# Tuning a minibinder against ferredoxin III

The target is ferredoxin III from Pseudomonadota: MADFTITLPSGRAWTPKFAESINEEKCIGCGRCFKVCGRDVLQLVGLNDEGERIAVGDDEDDDEYEKKVMTIANPENCVGCEACMKICPKKCYTHSAAQAA

The starting binder is an 81-residue minibinder: SQKEEAEKLFQKRFKGMSPEDILKYVKDMKKNAENTIDEIDDEANNDDDDDGYTEDEVKEIAEDINDNIDLIIEFLKWIMS

Predicted starting complex, target first:
């Protein structure tokens, strides 16, 4: 219904926003968001020409992919810092606000 | 109160993690972000690459990231108080 906004003791208002989705078509697989995040939120995966996600670096025997893209593997680990969105050179991220009860 | 609602929201999201554990991770994220920004800043200083950020853009990104992380730290300290 409404975004959840916190008024901190300092008087600052903060609306926590969490990573919701990544635009795979814009993503170049650069890994900057993964480096800056540091939590187990994101996972780099390969995409084949059918659009299937393939693990990168786990099993290289028969895997073939067209490109690498970042995915949100564990959204529950996101703390809402938005660093990934701010550092992304291709502006791939969409974040969503927590909803008020 | 709004503090109680915020605590419930974060407890639901971070199942089983204490605010102290989350605070430790967020402080580590701040250091990790500083290191990543330093790598980007090195690229900007060379001015040889045309796919990077300018020095002013790197500074703005660093400030925005640090400001958000500091807000999260303030929040976690507040709910632990």
């Amino acid at each position: 219904m409404a975004d959840f906004t916190i008024t901190l003791p300092s008087g600052r208002a903060w609306t926590p926003k969490f990573a919701e989705s990544i635009n795979e078509e814009k993503c170049i697989g650069c890994g900057r968001c993964f480096k800056v995040c540091g939590r187990d939120v994101l996972q780099l995966v390969g995409l084949n020409d059918e659009g299937e996600r393939i693990a990168v670096g786990d099993d290289e025997d028969d895997d073939e992919y067209e490109k690498k893209v970042m995915t949100i593997a564990n959204p529950e680990n996101c703390v809402g810092c938005e660093a990934c969105m701010k550092i992304c050179p291709k502006k791939c991220y969409t974040h969503s606000a927590a909803q008020a009860a | 109160s709004q503090k109680e609602e915020a605590e419930k929201l974060f407890q639901k999201r971070f199942k089983g993690m204490s605010p102290e554990d989350i605070l430790k991770y967020v402080k580590d994220m701040k250091k990790n972000a500083e290191n990543t920004i330093d790598e980007i800043d090195d690229e900007a200083n060379n001015d040889d690459d045309d796919d990077g950020y300018t020095e002013d853009e790197v500074k703005e990104i660093a400030e925005d990231i640090n400001d958000n992380i500091d807000l999260i730290i303030e929040f976690l300290k507040w709910i632990m108080s």

The binder's four helices meet several parts of the target. Near the target's N-terminus, Phe4, Ile6, Leu8 and Trp14 offer a hydrophobic surface. Its Cys78–Cys81 loop exposes backbone groups, and its helices present Val36, Ala83 and Ile87 among the basic residues Arg32, Lys35 and Lys86.

All structures and binding effects here are computed predictions, not experimental findings. Each mutant is made from, and compared with, the current lead, meaning the best design so far. Mutations always refer to the binder.

## Helices 1 and 3

The first mutant combines F10L and E43N. Binder Phe10 rests against target Trp14 and Pro16, while binder Glu43 forms a salt bridge with target Arg32. The pair has essentially no effect on predicted binding, and the lead stays. Neither new residue keeps a steady contact, which suggests that both original interactions are dispensable, although the mutations are not tested separately.

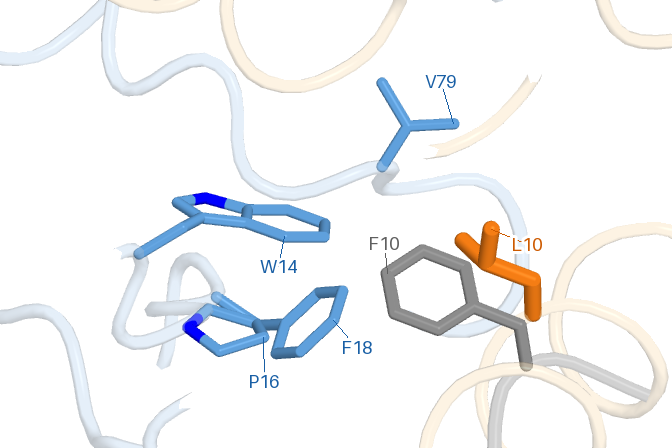
F10L beside target Trp14, Pro16, Phe18 and Val79, with the old side chain gray, the new one orange and target residues blue. Dashes in these pictures mark polar contacts in a single prediction; the text counts only contacts that most of the models share.

T36W replaces a helix 3 threonine that touches target Lys35, Val36 and Ile87. This variant is predicted to be a better binder and becomes the current lead. Trp36 itself touches only target Val36, but binder Arg13 and Tyr25 gain hydrogen bonds to the target backbone at Glu76 and Gly38, respectively. Since some packing elsewhere is also lost, the large ring may help by changing how the whole binder sits.

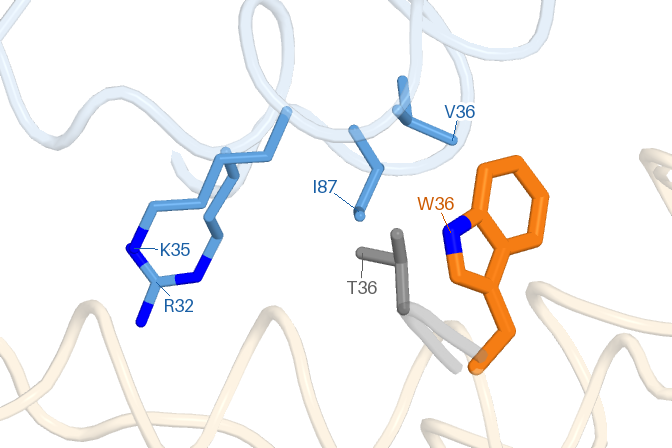
T36W with target Arg32, Lys35, Val36 and Ile87.

## The target's N-terminal strands

F75A removes a helix 4 ring that lies against target Ile6, Leu8 and Trp14. Its modelled effect is to reduce binding, so Phe75 stays. Alanine reaches only Trp14 on the target, and its single methyl group probably leaves this hydrophobic patch poorly filled.

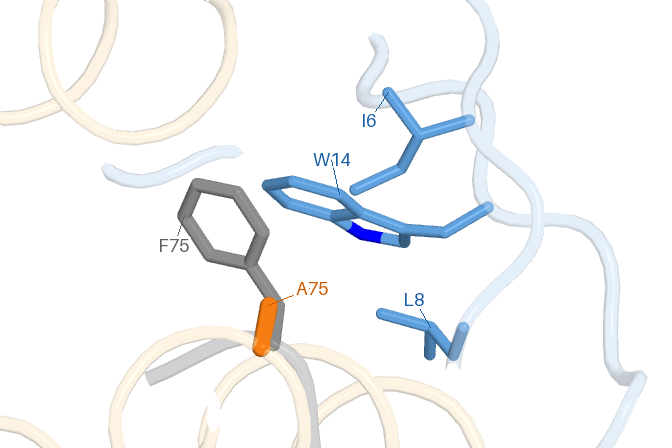
F75A with target Ile6, Leu8 and Trp14.

## Around target Arg32 and Arg39

D50W alters a loop aspartate that touches target Ile28 and pairs with target Arg32. This exchange of a charge for an aromatic ring leaves computed binding about as it is and is not kept. The tryptophan settles against target Pro89 instead. The new packing may offset the lost salt bridge, or this loop position may simply contribute little.

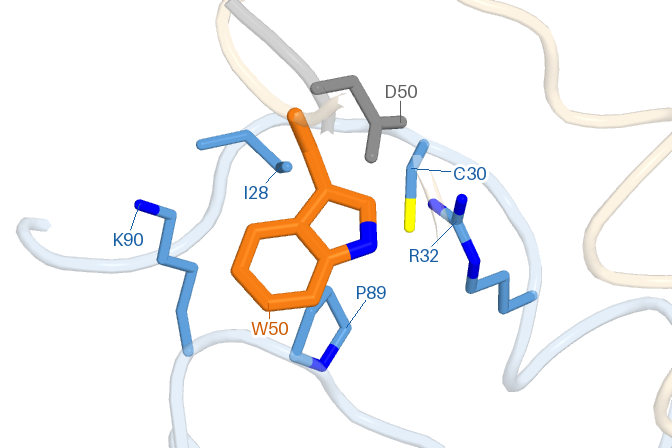
D50W with target Ile28, Arg32, Pro89 and Lys90.

D21L replaces a helix 2 aspartate that forms a salt bridge with target Arg39. Predicted binding deteriorates, and Asp21 is retained. Leucine finds no lasting partner, so the likely cost is a charge pair lost with no packing at that position to replace it.

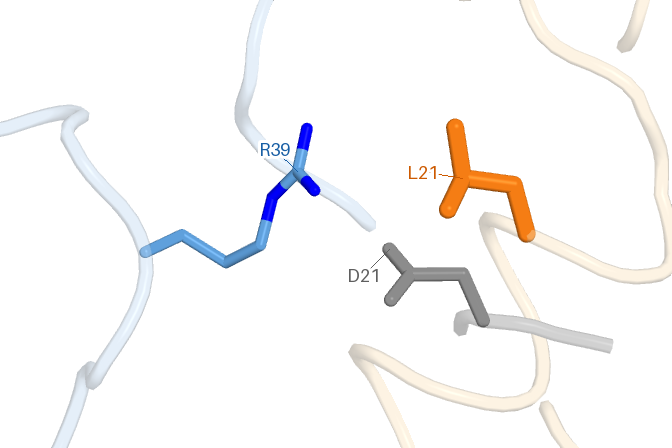
D21L with target Arg39.

## The target's helices and adjoining backbone

I65V shortens a helix 4 side chain that sits against target Ala83 and Lys86. The mutation is predicted to weaken binding and is dropped. Valine touches the same two residues, so its partners alone do not explain the result. With one carbon fewer, it may fit less snugly.

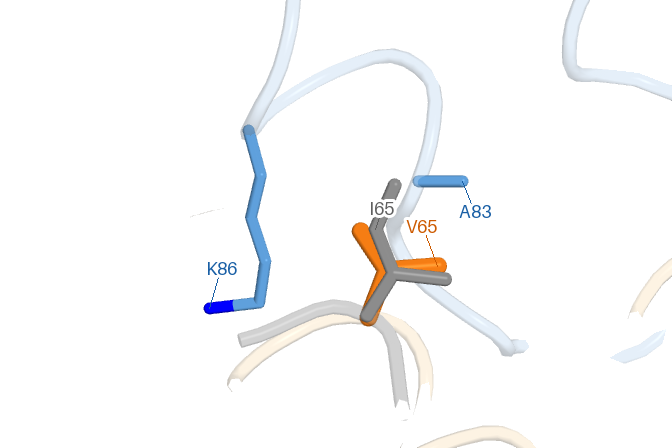
I65V with target Ala83 and Lys86.

R13L and W36L come together. Binder Arg13 lies against target Phe18 and hydrogen-bonds to the target backbone at Pro75, Glu76 and Cys78, while binder Trp36 touches target Val36. The double mutant is modelled as a worse binder than the current lead, which stands. Leu13 keeps the contact with target Phe18, but its side chain cannot donate hydrogen bonds, and Leu36 shifts to target Arg32 and Ile87. The lost hydrogen bonds are a plausible cause, though neither mutation can be blamed alone.

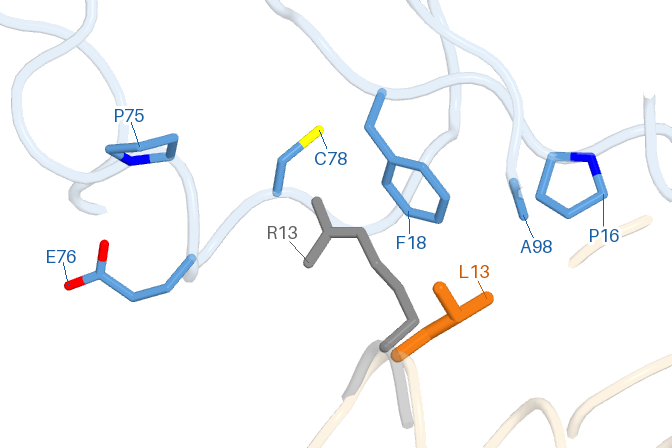
R13L with target Phe18, Pro75, Glu76 and Cys78.

## Along helix 4

W78M changes a tryptophan near the binder's C-terminus that contacts target Ile6 and Pro9. Its predicted effect is to improve binding, and it joins T36W in the current lead. Met78 lies against target Leu8 and Pro9, while binder Lys8 and Lys12 take over from Glu5 in touching target Phe4. A flexible hydrophobic chain may follow this surface more easily than a rigid indole.

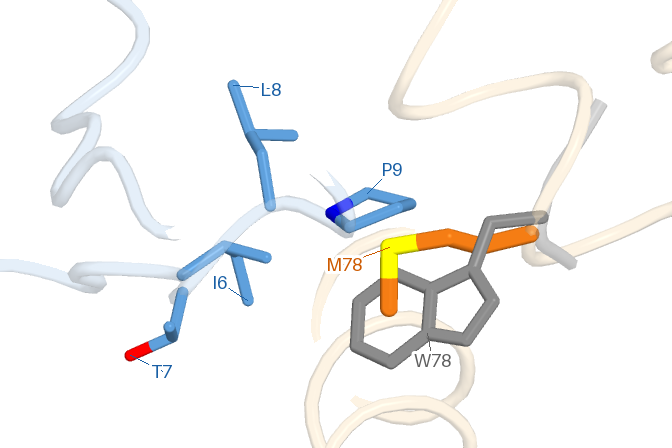
W78M with target Ile6, Thr7, Leu8 and Pro9.

I61L acts on an isoleucine that touches target Lys86 and Ile87. This shift in side-chain branching weakens modelled binding, so Ile61 remains. Leucine keeps only the lysine contact, and binder Tyr53 loses its hydrogen bond to the backbone of target Cys88 and its contact with target Pro89. The two isomers are the same size, which points to shape as the important property.

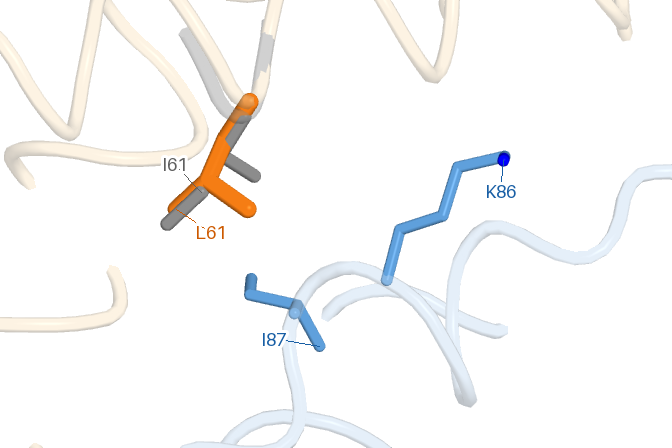
I61L with target Lys86 and Ile87.

I65V is now tried on the lead carrying Met78, where Ile65 still meets target Ala83 and Lys86. Predicted binding deteriorates sharply, and the isoleucine stays. Valine again keeps both partners, while binder Lys8 and Lys12 lose their hold on target Phe4. A small packing change may shift the binder, but the contacts do not clearly account for so large a loss.

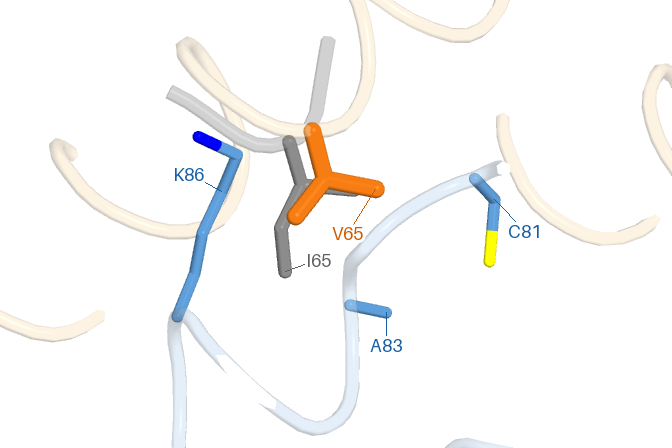
I65V with target Cys81, Ala83 and Lys86.

N68Y replaces an asparagine that hydrogen-bonds to the target backbone at Gly80 and Cys81 and touches target Glu82. The mutation greatly weakens computed binding and is discarded. Tyrosine lies against target Trp14 and Cys81 without making either hydrogen bond. Its bulky ring may be hard to accommodate beside this loop.

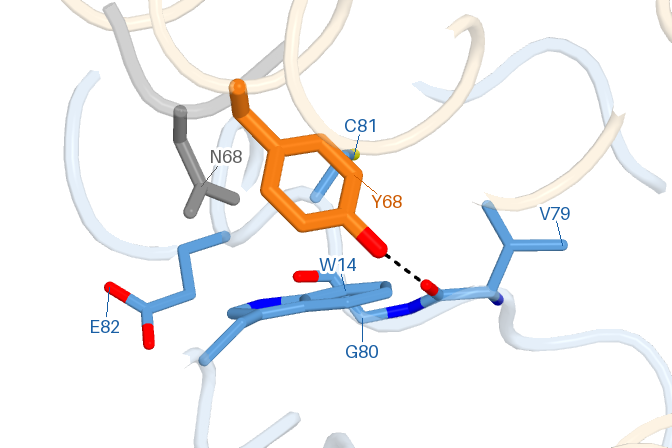
N68Y with target Trp14, Gly80, Cys81 and Glu82.

## The target loops bearing Arg39 and Cys81

D21S puts a small polar residue in place of the aspartate paired with target Arg39. The variant is predicted to bind less well than the current lead and is not kept. Serine, like leucine, makes no steady contact. Since polar and hydrophobic replacements both fall short, the negative charge is probably what counts.

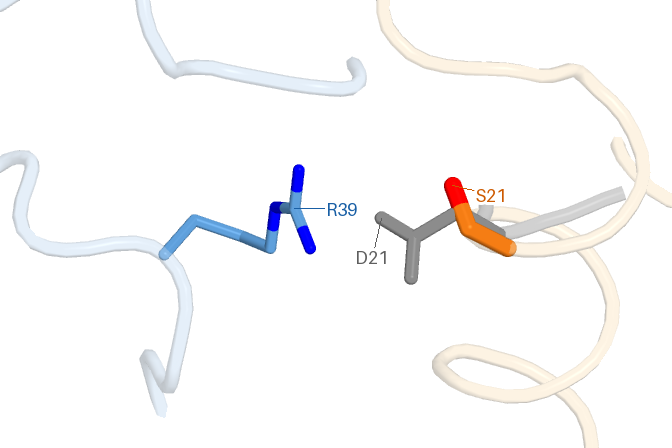
D21S with target Arg39.

The next mutant combines Y25F and I72D. Binder Tyr25 hydrogen-bonds to the backbone of target Gly38 and touches target Gly38, Arg39 and Val79, while binder Ile72 contacts target Trp14 and Cys81. The modelled effect is a large reduction in binding, and neither mutation goes forward. Phe25 loses the hydrogen bond and the contact with target Val79, and Asp72 retains only target Trp14. Removing the hydroxyl and putting a charge on a hydrophobic surface could both be costly, but their shares cannot be separated.

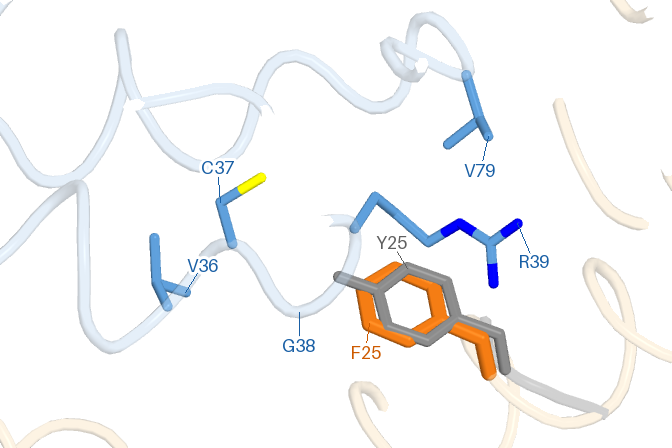
Y25F with target Gly38, Arg39 and Val79.

N68E returns to the asparagine that bonds to the backbone of target Gly80 and Cys81. This longer, acidic side chain leaves predicted binding about the same, and the lead keeps Asn68. Glutamate gives up both backbone bonds but forms one with target Trp14, and it touches target Cys81 and the like-charged Glu82. Losing the backbone bonds is therefore unlikely to explain N68Y by itself. The position seems to suit a slim polar residue that can find a hydrogen-bond partner.

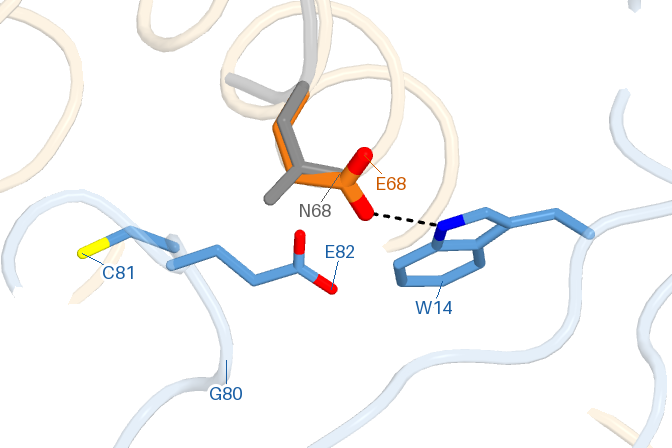
N68E with target Trp14, Gly80, Cys81 and Glu82.

## Helix 1 and the following loop

L9F and M17E are made together. Binder Leu9 touches target Phe4 and Pro16, and binder Met17 touches target Asn77 and Val79. Predicted binding improves, and both enter the current lead. Phe9 sits among target Phe4, Phe18 and Ala98, while Glu17 forms a salt bridge with target Arg39. Aromatic packing, the new charge pair or both could be responsible.

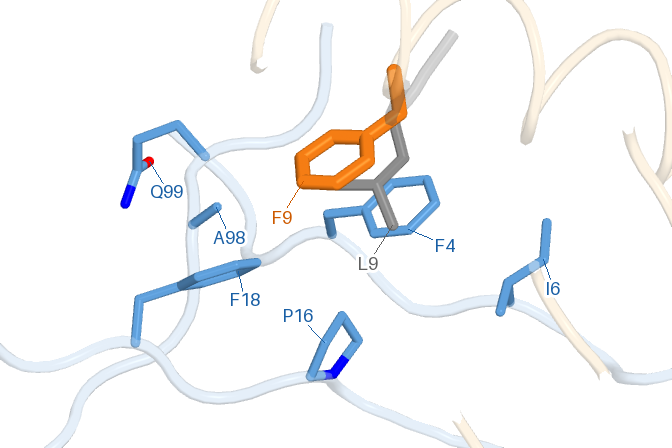
L9F with target Phe4, Pro16, Phe18 and Ala98.

## Helix 3 against the target's helices

I40M replaces an isoleucine that contacts target Arg32, Lys35, Val36 and Ile87. The mutation is predicted to weaken binding greatly, so Ile40 stays. Methionine loses target Lys35 and Val36, and nearby binder Asp41 loses its salt bridge with target Arg32. The compact, branched isoleucine probably fills this space in a way that a linear chain cannot.

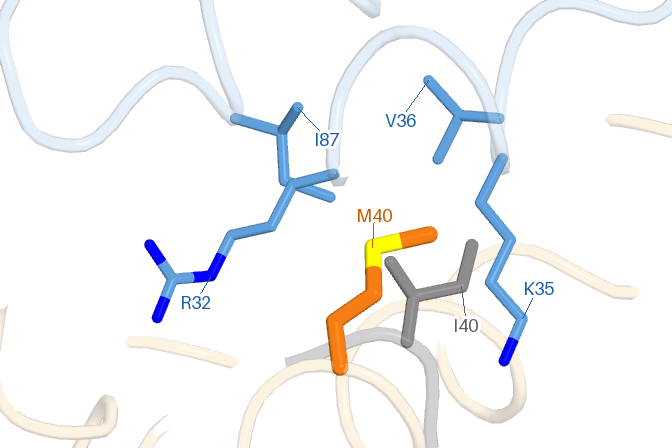
I40M with target Arg32, Lys35, Val36 and Ile87.

## The interface as a whole

The best design carries L9F, M17E, T36W and W78M, and is predicted to bind far better than the starting binder, with a confidently modelled interface.

Its sequence is: SQKEEAEKFFQKRFKGESPEDILKYVKDMKKNAENWIDEIDDEANNDDDDDGYTEDEVKEIAEDINDNIDLIIEFLKMIMS

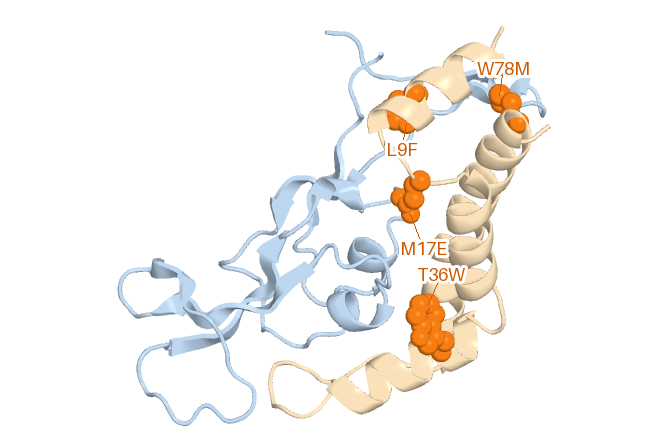
The final complex, with the target pale blue, the binder pale orange and side chains that differ from the start as orange spheres.

Against this target, the predictions favor closely fitted hydrophobic side chains. On the binder, that means isoleucine at 40, 61 and 65 and tryptophan at 36 facing the target's helices, with Phe75 and Met78 covering its N-terminal surface. They also favor a slim hydrogen-bonding residue at binder position 68 and a negative charge near target Arg39. Binder Asp21 supplies that salt bridge in earlier leads, and Glu17 does so in the final model.

Binder Phe9 and Glu17 are supported only as a pair. The case for keeping binder Arg13 and Tyr25, which bond to the target backbone, and the hydrophobic Ile72 likewise rests on double mutants.

The predictions argue against trimming or reshaping the binder's interface isoleucines, shrinking Phe75, neutralizing Asp21 or placing a bulky ring at 68. Even a conservative mutation can carry a large predicted cost while its side chain keeps the same partners.